Designing a nanobody against an archaeal adenosylmethionine decarboxylase

The target was adenosylmethionine decarboxylase, an enzyme of polyamine synthesis, from a Nanoarchaeota archaeon.

Target sequence: MKVSKIDGQGNHLLLECYDGNFDSLNDENLIKNFLEILPSKLKLNKISEAQVVGYNKEELESGISGMIMMAESHISIHTYPKKNFAVADVFSCKEFNVEECLRILKNRFGFKKINKKLIVREYERD

Starting nanobody (VHH): QVQLQESGGGLVQSGGSLRLSCAASRNILYLDAIGWYRQAPGNQRELVASIIPNGDIKYVDSVKGRFTISRDIAENTVYLQMNSLNPEDTAVYYCKGTDTFGSDTYDYWGKGTQVTVSS

All structures here were computed, and every outcome reflects a predicted interface, not a measured affinity. Residues are numbered sequentially along each chain, not by an antibody scheme.

The starting design sat against a largely helical, positively charged face of the target. In the binder's CDR1, Y30 lay against target N33, while D32 formed salt bridges with target K41, R103 and R108 and a backbone hydrogen bond to N107. In CDR2, P53 and N54 rested on target N107 and R108, with N54 also touching F109 and hydrogen bonding to the backbone of K106 and N107. In CDR3, D99 paired with target K41, the backbones of T100 and G102 bonded to that same lysine, T100 touched target R103, and F101 leaned on target S40. Each step mutated the template, meaning the best design up to that point.

Step 1. P53->E, in CDR2, ranked far worse than the template. The proline had nestled against target N107 and R108, and with glutamate the model could not place the binder reliably. An acid might seem suited to a nearby arginine, but proline also restricts the backbone, so its loop shape or compact fit may have mattered more than charge.

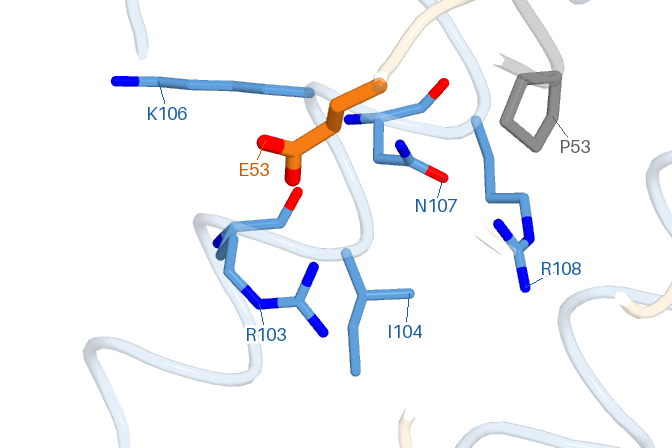
P53->E, laid onto the earlier design's pose near target N107 and R108, with the old side chain gray, the new one orange and target residues blue. Each close-up shows one of several predicted models, with close polar atoms joined by dashes; the text goes by what most predictions agree on, which may be fewer bonds.

Step 2. G102->L, in CDR3, was predicted to bind worse. The glycine had shared a backbone-to-backbone hydrogen bond with target K41. Leucine gave this up for contact with target K43, and binder D32 lost its salt bridge to K41. The new contact apparently did not make up for the looser hold on K41.

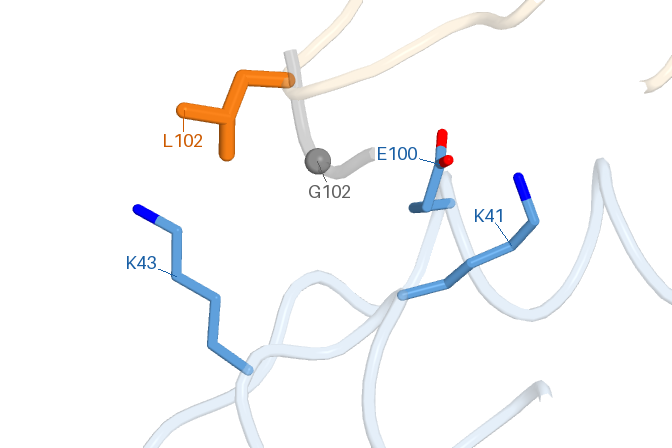
G102->L beside target K41, K43 and E100.

Step 3. With P53->Y, the design was far less likely to bind, by the model. A large aromatic side chain replaced the small ring that had met target N107 and R108, and no dependable pose emerged. Since a neutral residue fared like the acid, charge alone was unlikely to explain step 1.

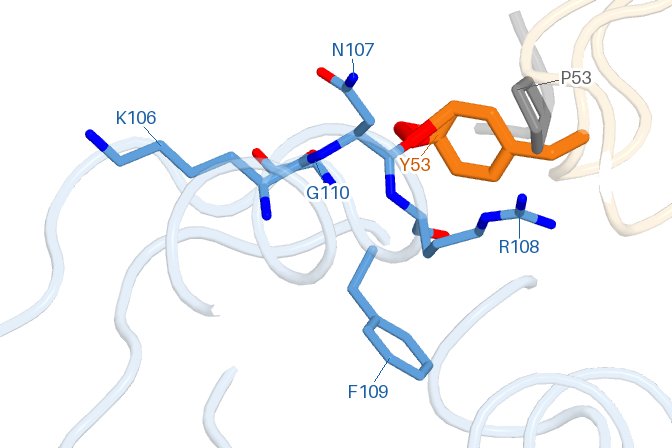
P53->Y near target N107, R108 and F109.

Step 4. D99->A, in CDR3, was predicted to be very harmful. The aspartate had formed a salt bridge with target K41, which alanine's methyl group cannot do, and the binder's placement became uncertain. This suggested that the charge pair was an anchor, although the aspartate may also have supported its own loop.

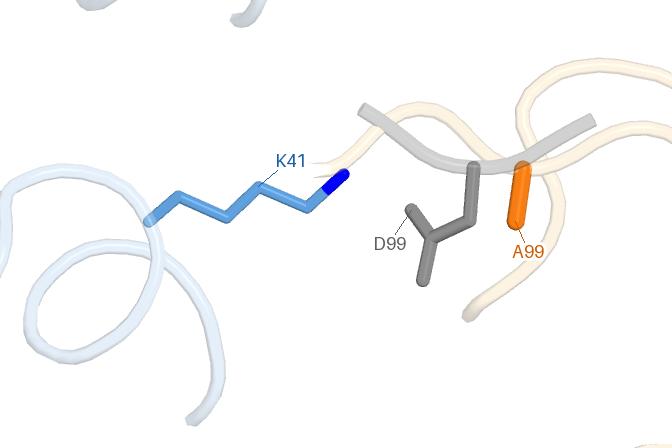
D99->A opposite target K41.

Step 5. F101->D, in CDR3, ranked about level with the template, which was retained. The ring's contact with target S40 gave way to a salt bridge with target K43. A charge pair on a flexible loop may gain little over leaving both groups in water.

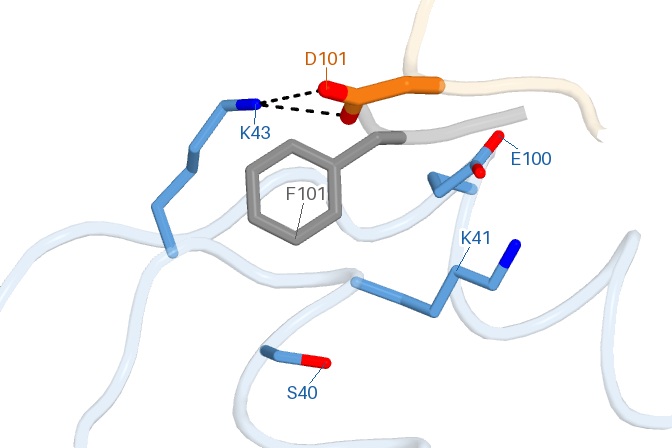
F101->D near target S40, K41 and K43.

Step 6. F101->W was predicted to be harmless but no help, and was not kept. Tryptophan held the contact with target S40 and extended it to K41, while binder L29 came against target N33. More contact did not by itself make a better design.

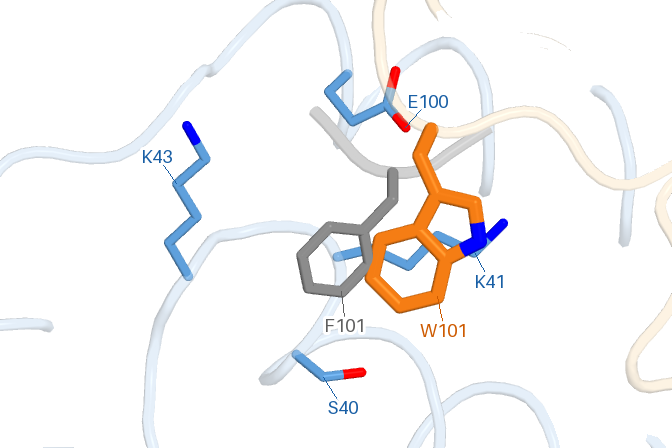
F101->W near target S40, K41 and K43.

Step 7. Y30->D, in CDR1, was predicted to bind better and became the template. Tyrosine had simply lain against target N33. Aspartate hydrogen bonded to that residue, and its backbone bonded to target R108. A short acid plausibly suited this spot because it could accept a hydrogen bond from the asparagine amide while complementing the positive surface nearby.

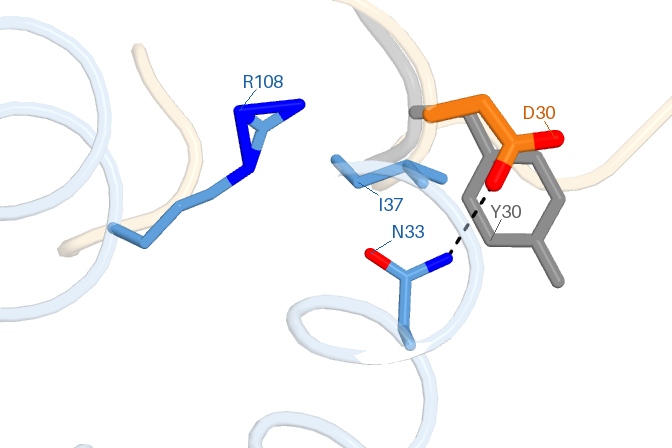
Y30->D among target N33, I37 and R108.

Step 8. P53->L ranked far below the new template. Leucine is nonpolar like proline, yet when it replaced the ring beside target N107 and R108, the model again found no convincing arrangement. Acidic, aromatic and aliphatic substitutes had now all fared badly, pointing to a need for proline's rigidity or small size.

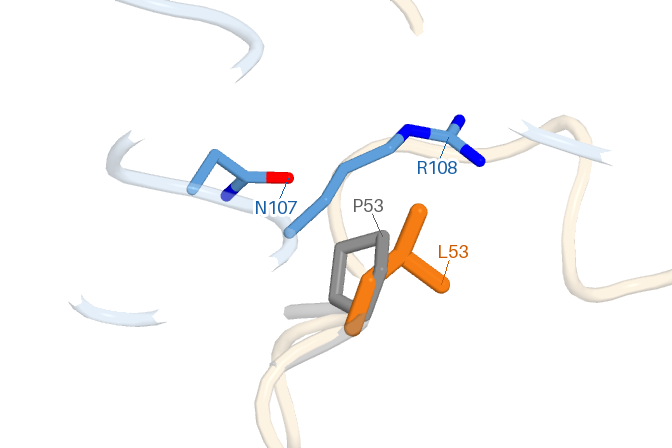
P53->L beside target N107 and R108.

Step 9. L29->E, in CDR1, made binding less likely, by the model. In this template, leucine touched target N33 and its backbone bonded to target R108. Glutamate kept the backbone bond but lost the N33 contact, and a new backbone bond from binder L31 to R108 did not compensate. The added acid found no salt bridge, so the nonpolar contact was probably the more useful one.

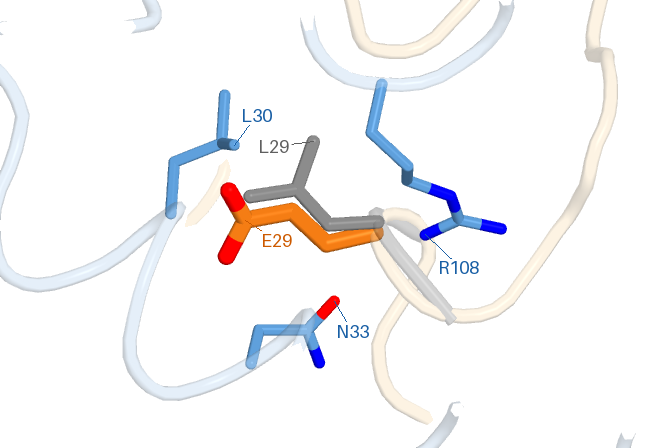
L29->E near target L30, N33 and R108.

Step 10. F101->N left the ranking essentially unchanged, and the template stayed. Phenylalanine had rested on target S40 and K41, whereas asparagine only grazed those residues and E100. The aromatic ring therefore seemed to contribute little.

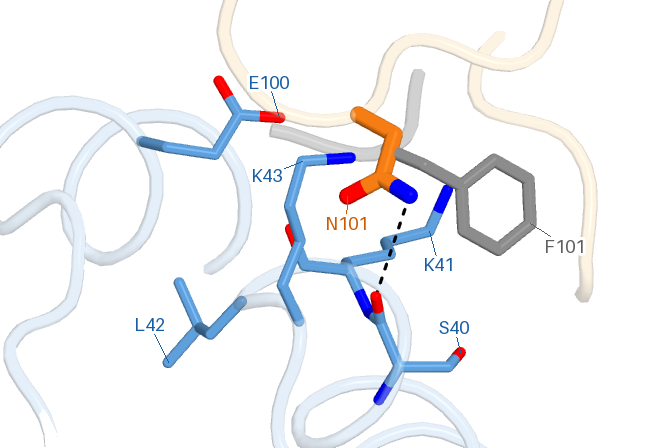
F101->N near target S40, K41 and E100.

Step 11. G102->L, now on the template carrying D30, was predicted to be neutral and was not adopted. As in step 2, a backbone bond with target K41 was exchanged for contact with K43. This time binder D32 lost no salt bridge, which may explain why the same mutation was tolerated.

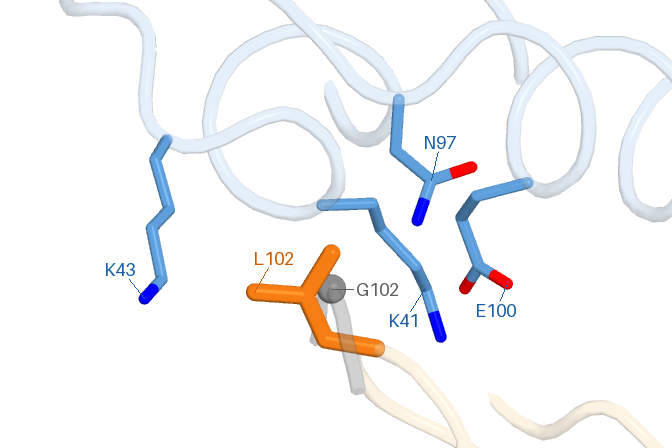
G102->L near target K41, K43 and E100.

Step 12. T100->W, in CDR3, ranked better and was carried forward. Tryptophan preserved threonine's backbone bond to target K41 and its contact with R103, and also reached target I104 and N107. The broad indole ring probably helped by covering more of this helix, enough to outweigh the loss of binder D32's salt bridge with R103.

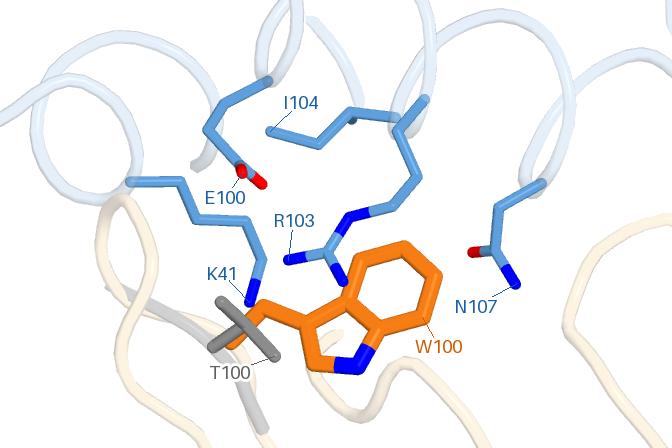
T100->W among target K41, R103, I104 and N107.

Step 13. D30->I was predicted to bind far worse. The hydrogen bonds to target N33 and R108 both disappeared, leaving isoleucine just brushing R108. Elsewhere, binder N54 gained contact with target G110, and W100 slipped off I104. Together with step 7, this suggested that position 30 benefited from a short, acidic hydrogen bond acceptor more than from hydrophobic bulk.

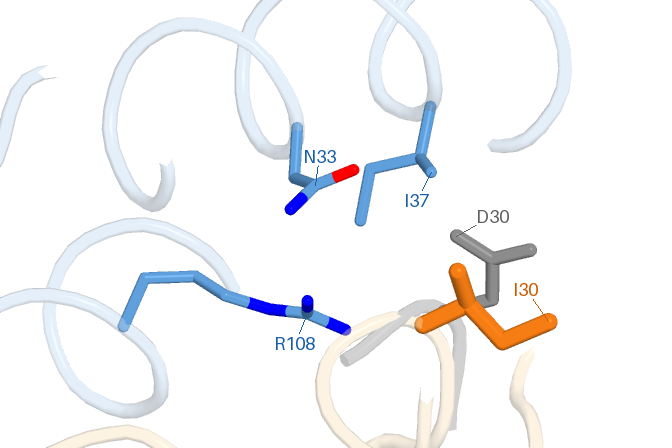
D30->I near target N33, I37 and R108.

Step 14. L31->I, in CDR1, was predicted to be harmful. Both isomers made only glancing contact with target R108, so their direct contacts did not explain the result. Binder W100 lost touch with target I104, and isoleucine's branching close to the backbone may have altered how the loops sat.

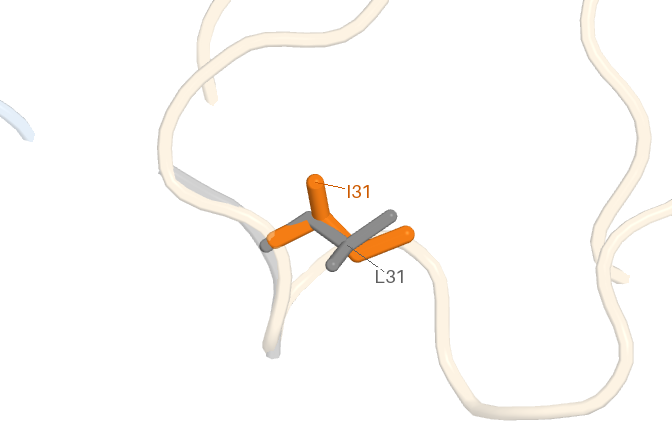
L31->I, with no target residue close enough to be drawn.

Step 15. F101->V gave a design more likely to bind, by the model, and it became the template. Phenylalanine had by now been only skimming target S40, K41 and K43, while valine settled against K43. New backbone bonds ran from binder D30 to target K41 and from binder S103 to target E100, suggesting that valine helped the loops seat. W100 lost its I104 contact here too, so that loss alone was unlikely to explain steps 13 and 14.

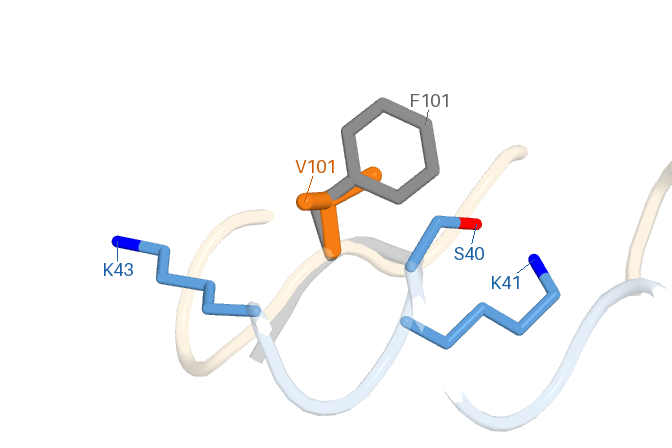
F101->V near target S40, K41 and K43.

Step 16. V101->D ranked far worse. Aspartate formed a salt bridge with target K43, and binder N54 touched target G110. However, binder D30 and G102 lost their backbone bonds to target K41, and W100 lost contact with N107. Aspartate had been neutral in step 5, but there it replaced phenylalanine in a design without D30 or W100. Here it apparently undid the seating that valine supported.

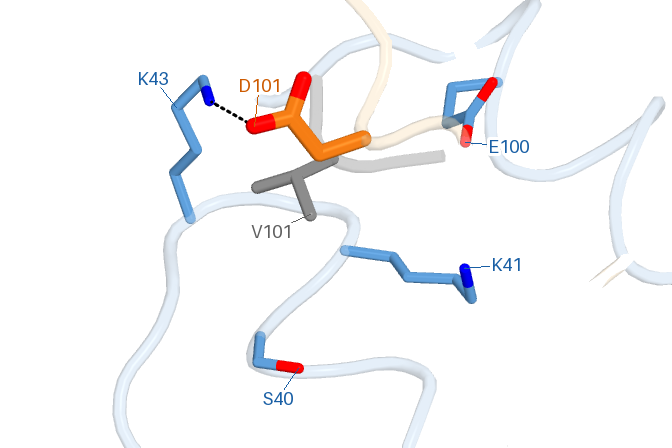
V101->D near target S40, K41 and K43.

The best design overall came from step 15 and carried Y30->D/T100->W/F101->V. It ranked far better than the start, and its interface was predicted with confidence.

Final nanobody: QVQLQESGGGLVQSGGSLRLSCAASRNILDLDAIGWYRQAPGNQRELVASIIPNGDIKYVDSVKGRFTISRDIAENTVYLQMNSLNPEDTAVYYCKGTDWVGSDTYDYWGKGTQVTVSS

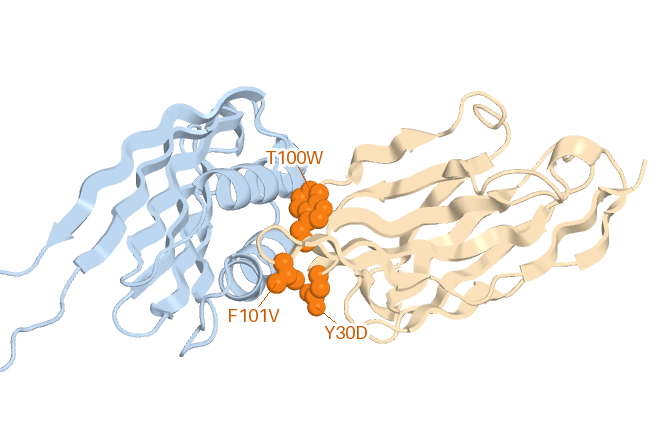
The final complex, with the target pale blue, the binder pale orange and the side chains that differ from the start as orange spheres.

For this target, the predictions favored a binder organized around target K41 and the N107–R108 pair. In the final model, K41 was held by salt bridges from binder D32 and D99 and by backbone bonds from D30, W100 and G102. N107 and R108 were engaged by D32, P53 and N54, although D32 and N54 were never mutated. The preferred binder side chains were leucine at 29 and aspartate at 30 beside target N33, leucine at 31, proline at 53, an acid at 99, a broad aromatic at 100 against target R103 and N107, and a compact nonpolar residue at 101 against target K43. Glycine remained the safer choice at 102.

The predictions argued against replacing P53, removing the acid at 99 or putting a hydrophobic residue at 30. They also discouraged adding acids merely because the surface was positive: those at 29, 53 and 101 never helped, even when a salt bridge formed.